Designing a minibinder against RecX

The target is the regulatory protein RecX from Aeromicrobium.

Target sequence: MSPEELTSFAKEIVVRKLSERAHSRSDLAQALAKKQVPEGVVEATLDKFEVAGLIDDEEFARSWVQARQRGKGLSSRALAMELRRKGVDDEISKEVLSEIDPEAEVQAAHRLVQTKLRSMARFDDTTKIRRLTGMLARKGYSPQMAFDVVRQELGAEAQALDSM

Starting binder sequence: MSSKERRKALLRSLRENYEAIKKIDPSEADKAKEALEQFIRLLIYLIEERKSEGDDELVKKLKKLLKKAKKSLEALA

Predicted starting complex, target first:
Amino acid sequence: MSPEELTSFAKEIVVRKLSERAHSRSDLAQALAKKQVPEGVVEATLDKFEVAGLIDDEEFARSWVQARQRGKGLSSRALAMELRRKGVDDEISKEVLSEIDPEAEVQAAHRLVQTKLRSMARFDDTTKIRRLTGMLARKGYSPQMAFDVVRQELGAEAQALDSM
Amino acid sequence: MSSKERRKALLRSLRENYEAIKKIDPSEADKAKEALEQFIRLLIYLIEERKSEGDDELVKKLKKLLKKAKKSLEALA
């Protein structure tokens, strides 16, 4: 392909991807690399879209965090890992994630446990602790936070039963 | 692929993606709104680029699609 044909090809790929949804710069670069677009053409093409405001990793990260936190109840640690996989710079990720209220994160863990407990009435406490801490671990909560939340919720459950 | 064929392929792709955005479940209205806003920004960019290249036929078709996308976004407000 001529240089002009490669540039036009790269631009068409980026336009199609951006017409579907926002993407990180890294995602678009990987898509172009898989089509064997030379690195120089990749960078020049993505620079044009970035200058035009169609690629903005900070905006992408904010949208991603908002959607994933609301939909999945992920911890900030898990969100950071997702953004890294999307190729978002760690400094951008830290800035975006610093906007999450730490108490809201703890409360989200409590709600996840409360919801799951409603389906676990027949399990003993040992099984509840193991499964609930495992669930929180998969959502990226630290082992200490996971155990503390689960212990508090099981204590509240036990106290509620005693107050019949 | 000829310039005319490229133009037709681009318009088909844009129209297909617009229709896909319209099919996003109403329970995911935030996702649909973000997708429409991104799509509109892209159309504005393409319109300005193709105006500077003198591609008046494509510009006319892109403006028609932009009008539809703006109406859809307004309906989500």

Every structure and every effect on binding described here is predicted by computation, and none has been measured.

We begin with Q38V+L42I+E53D, all in the binder's second helix. L42 rests against the target's V15, L18, S19 and L54, while Q38 only brushes target L18 and L54, and E53 grazes target K11. This design ranks far lower than the starting binder, which remains our baseline. It has no reliable docked position, so we cannot read new contacts. A β-branched isoleucine may fit poorly where leucine sat, but the three edits come together and we cannot single one out.

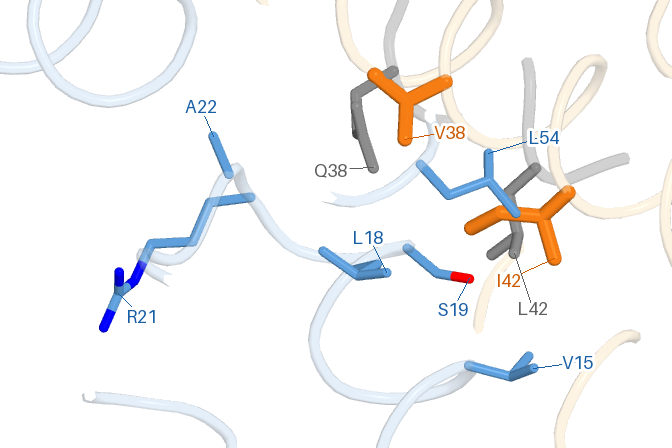
L42I and Q38V beside target V15, L18, S19, R21, A22 and L54, with old side chains in gray, new ones in orange and target residues in blue. Here and below, any dashes link polar atoms that lie close in one sampled model; the discussion ignores those that don't recur across predictions.

Next comes F39Y, which adds a hydroxyl to a ring that leans on target S19. Predicted affinity rises, and this becomes the baseline. Curiously, the tyrosine makes no steady contact with the target. Around it, binder L14 now packs against S19, binder N17 moves its hydrogen bond to the S19 backbone, and binder R50 no longer sits near the like charge of target K11, though L42 loses touch with target V15. The benefit may come from a small resettling of the whole binder.

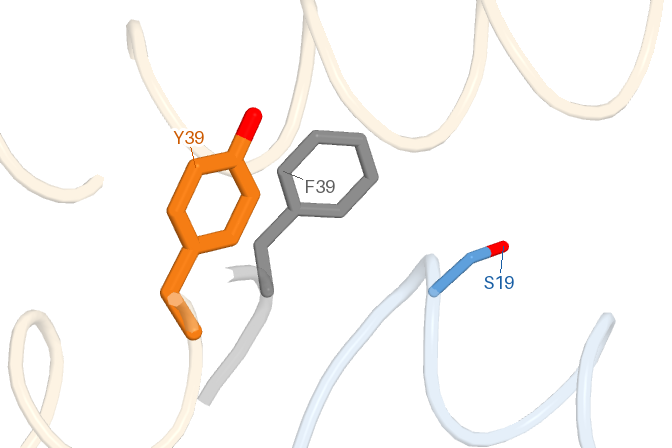
F39Y beside target S19.

Now take L14V, in the first helix, where the leucine lies against target S19. The modelled interface deteriorates sharply, so we keep leucine. Valine hardly reaches S19, and the salt bridge from binder R6 to target E12 disappears. A shorter side chain, less suited to a helix, probably supports this part of the binder less well.

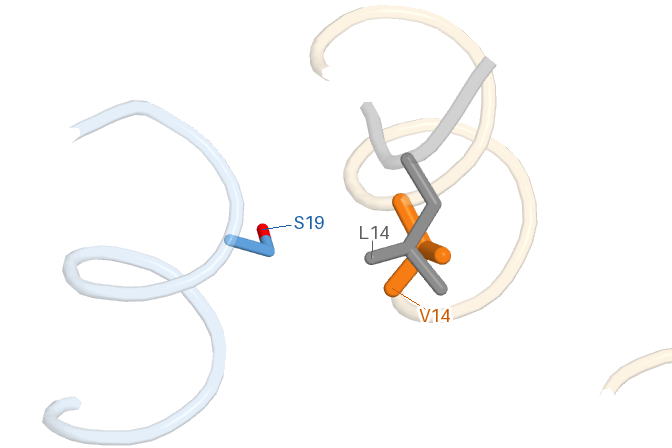
L14V beside target S19.

Consider R6Q+N17K+Q38K. In the baseline, R6 pairs with target E12, N17 hydrogen-bonds to the backbone of target S19 and touches E20, and Q38 hydrogen-bonds to target E59. The design ranks far worse and is set aside. No dependable complex emerges. Three polar partnerships are disturbed at once, and the loss could stem from any or all of them.

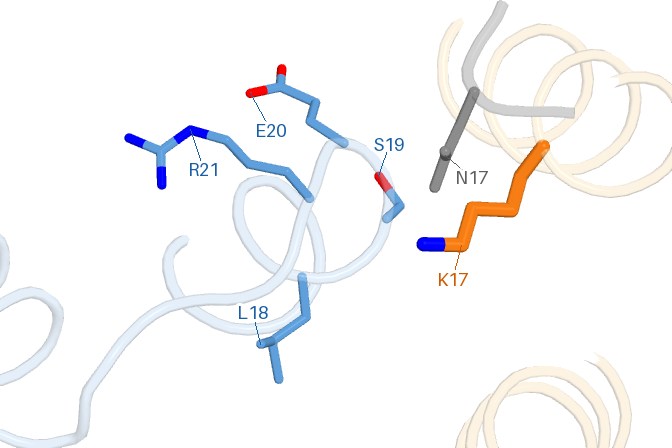
N17K beside target L18, S19, E20 and R21.

With R7K+A35R+A77Q, we change a residue in the first helix, one in the second and one at the binder's tail, none in steady contact with the target. This design ranks higher, and all three edits carry forward. K7 and Q77 still make no lasting contact, but R35 reaches across, hydrogen-bonding to the backbone of target S19 and E20 and packing against E20 and R21. Binder L42 also recovers its contact with target V15, while L14 eases off S19. Arginine suits the exposed carbonyls at the end of a helix, a tempting explanation, but this design does not isolate its effect.

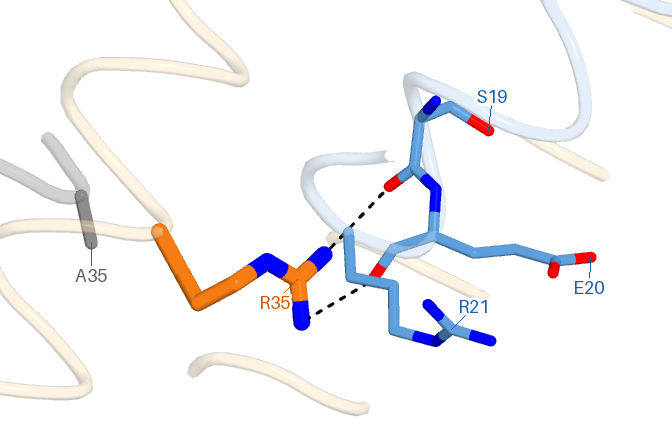
A35R beside target S19, E20 and R21.

What about R41I? This arginine, on the second helix, forms a salt bridge with target E59. Predicted affinity falls steeply, and the baseline stands. The model no longer places the binder with any certainty. Isoleucine has neither the charge nor the reach to meet the glutamate, which suggests that this pairing helps hold the binder in position.

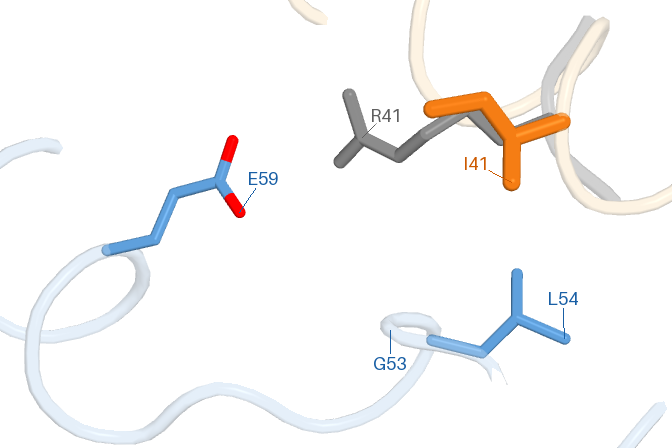
R41I beside target G53, L54 and E59.

E34V replaces another polar residue of that helix, a glutamate hydrogen-bonded to target S63. The ranking is essentially unchanged, and we stay with glutamate. Valine merely grazes S63 and cannot make the bond. Apparently that bond is worth little, perhaps because water serves both partners about as well.

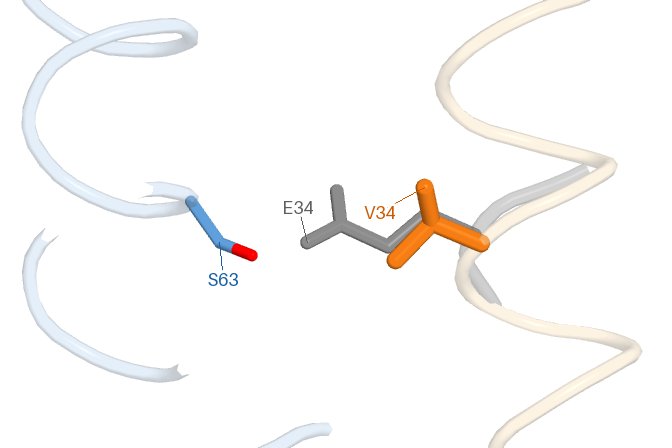
E34V beside target S63.

We return to position 14 with L14Y. In the current baseline, the leucine only just touches target S19. This design ranks far lower and is dropped. It yields no trustworthy binding arrangement. Since both the smaller valine and the larger tyrosine fare badly, the position seems to need leucine's particular size and shape, possibly for packing within the binder as much as against the target.

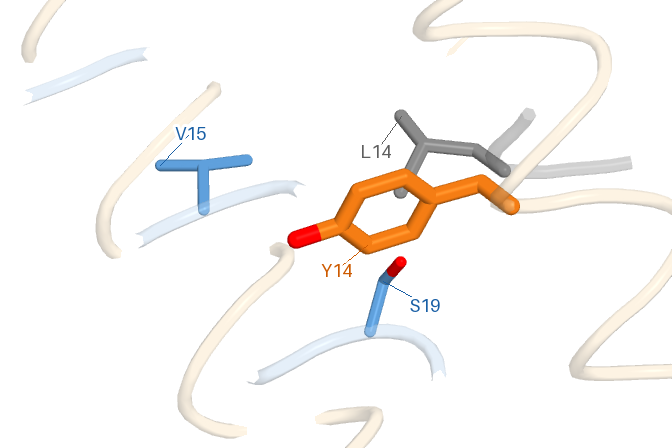
L14Y beside target V15 and S19.

Y45A trims a ring on the second helix that lies across the target's F49, A52 and L54. The modelled interface deteriorates badly, so the tyrosine stays. Alanine keeps only a faint contact with L54, and a new contact between binder L10 and target V15 does not make up the difference. The likely cost is leaving a hydrophobic patch uncovered, since a methyl group cannot span the surface that a ring does.

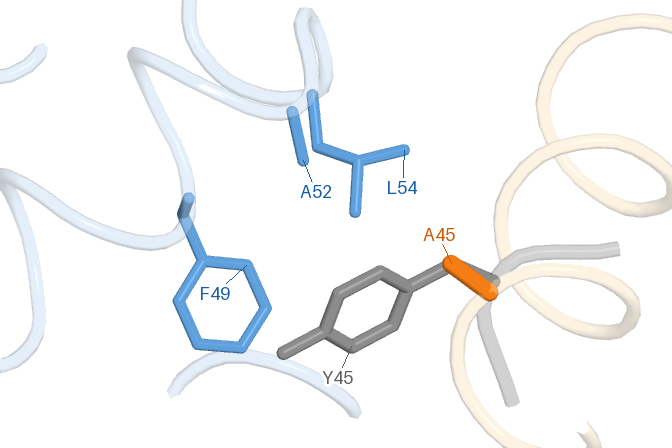
Y45A beside target F49, A52 and L54.

Now we try Q38L, where the glutamine at this stage just skims target R21 and A22. Predicted affinity rises, giving us a new baseline. Leucine nestles among target L18, R21, A22 and L54. Binder N17 gains a hydrogen bond to the backbone of target R16, while binder R35 gives up its backbone bonds. The site is largely nonpolar, if we include the stem of R21, so leucine plausibly fills it better than a polar amide and extends the packing of L42, a turn along the helix.

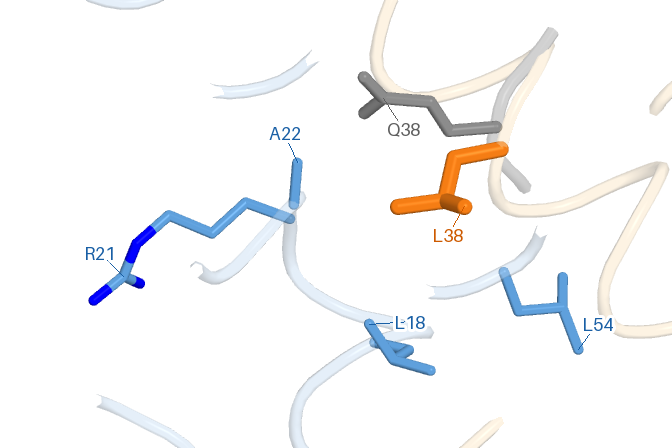
Q38L beside target L18, R21, A22 and L54.

A9E puts a negative charge on the first helix, where alanine lightly touches target R16. The design ranks about level with the baseline and is not adopted. You might expect a salt bridge, but the glutamate forms no steady contact with the target. Placing opposite charges near each other does not guarantee that they pair.

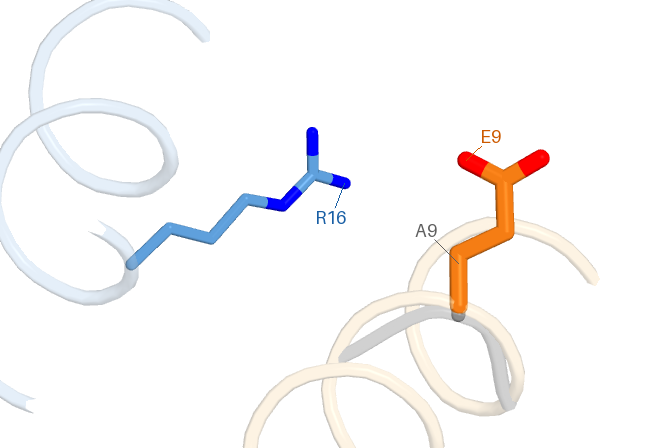
A9E beside target R16.

Nearby, K7H changes a lysine that has no regular partner on the target. Predicted affinity holds steady, and we retain lysine. Histidine finds no partner either, as we would expect for a position lying outside the interface.

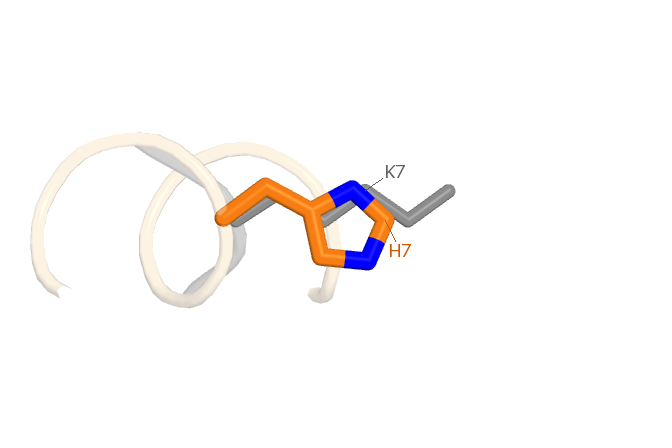
K7H, with no target residue close enough to be drawn.

N17L swaps an amide for a hydrocarbon of similar size. The asparagine hydrogen-bonds to target S19 and the backbone of R16, and packs against S19 and E20. This design ranks much worse, leaving the baseline in place. The binder has no convincing docked position. Leucine cannot make those bonds, so polar chemistry probably matters here. The earlier design containing N17K is consistent with a need for asparagine, although it carried other edits too.

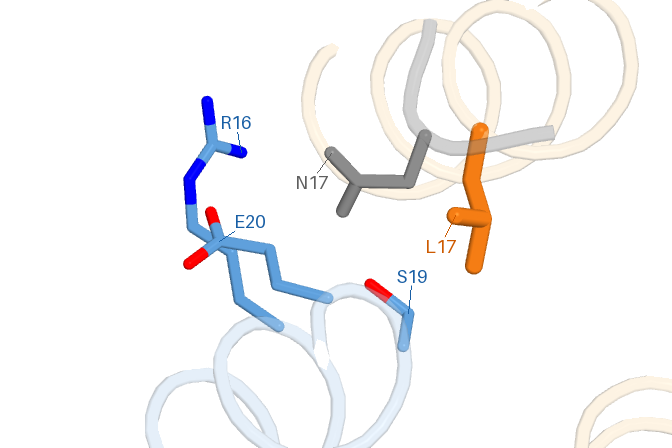
N17L beside target R16, S19 and E20.

R35D reverses the charge of a residue that now just packs against target R21. The ranking barely moves, and arginine remains in the baseline. Aspartate also packs against R21, with no salt bridge appearing. With L38 in place, then, position 35 seems indifferent to the sign of its charge, a reason for caution about crediting arginine with the earlier gain.

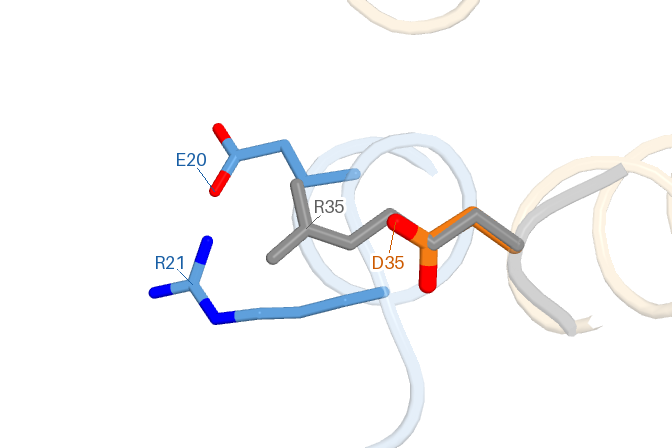
R35D beside target E20 and R21.

L38M keeps a hydrophobic side chain where leucine contacts target L18, R21, A22 and L54. Predicted affinity falls a long way, and we keep leucine. Methionine holds on to L18 and L54 but loses R21 and A22. Binder N17 loses its bond to the target R16 backbone, and binder R35 trades its packing on R21 for a bond to the E20 backbone. Leucine's forked end seems to cover both sides of this site in a way that an unbranched chain does not.

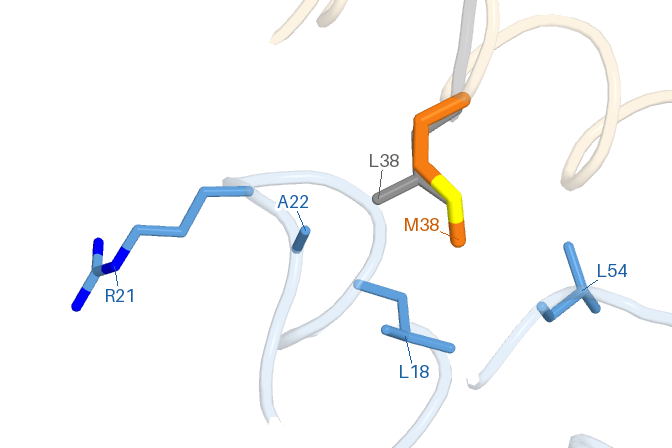
L38M beside target L18, R21, A22 and L54.

E34D shortens the glutamate that hydrogen-bonds to target S63. The modelled interface is neither clearly better nor worse, so the baseline is unchanged. Aspartate only brushes target S63 and Q66. Elsewhere, binder D30 gains a salt bridge with target R70, and N17 loses its bond to the target R16 backbone. These shifts may offset each other, and, as with valine, the S63 bond looks dispensable.

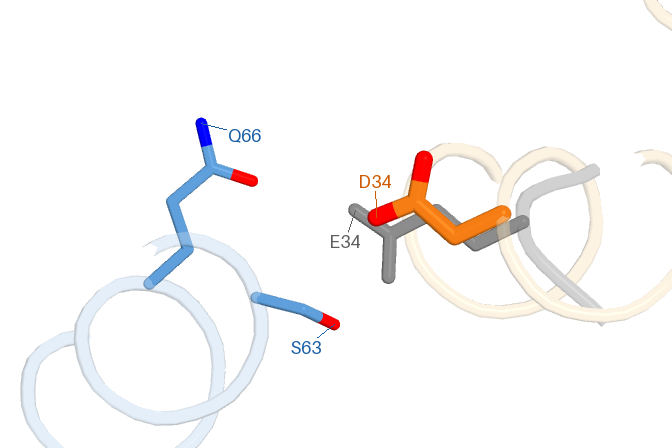
E34D beside target S63 and Q66.

The best design overall is therefore the one that Q38L produced, carrying R7K+A35R+Q38L+F39Y+A77Q. It ranks far higher than the starting binder, and its interface is predicted with confidence.

Final binder sequence: MSSKERKKALLRSLRENYEAIKKIDPSEADKAKERLELYIRLLIYLIEERKSEGDDELVKKLKKLLKKAKKSLEALQ

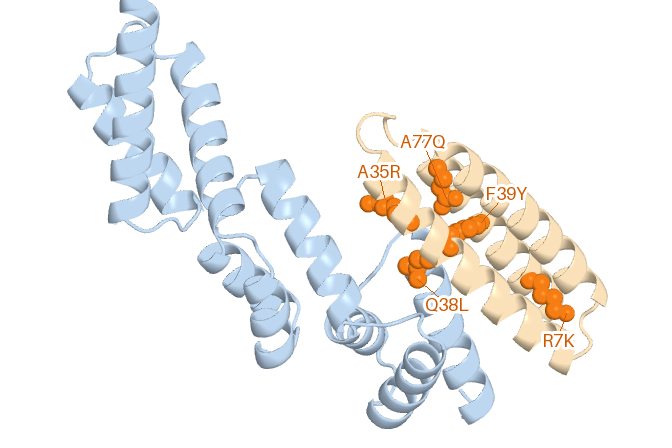
The final complex, with the target in pale blue, the binder in pale orange and the side chains that differ from the start as orange spheres.

So what does this target want? The predictions favor a nonpolar stripe along the binder's second helix: leucine at 38 against target L18, R21, A22 and L54, and a large ring at 45 over target F49, A52 and L54. L42 and L46 complete the stripe at target V15, though neither is tested alone. Tyrosine is preferred to phenylalanine at 39, where it rests on target S19 in the final model.

Around that stripe, the predictions favor arginine at 41 facing target E59, asparagine at 17 bonding to target R16 and S19, and leucine at 14. Binder E49 also pairs with target K11, a contact that no edit probes. Positions 7, 9, 34 and 35 tolerate the alternatives tried. The changes to avoid, on these predictions, are hydrophobic replacements at 17 and 41, shrinking the ring at 45, and resizing or reshaping the leucines at 14 and 38, where even another hydrophobic residue can rank far worse.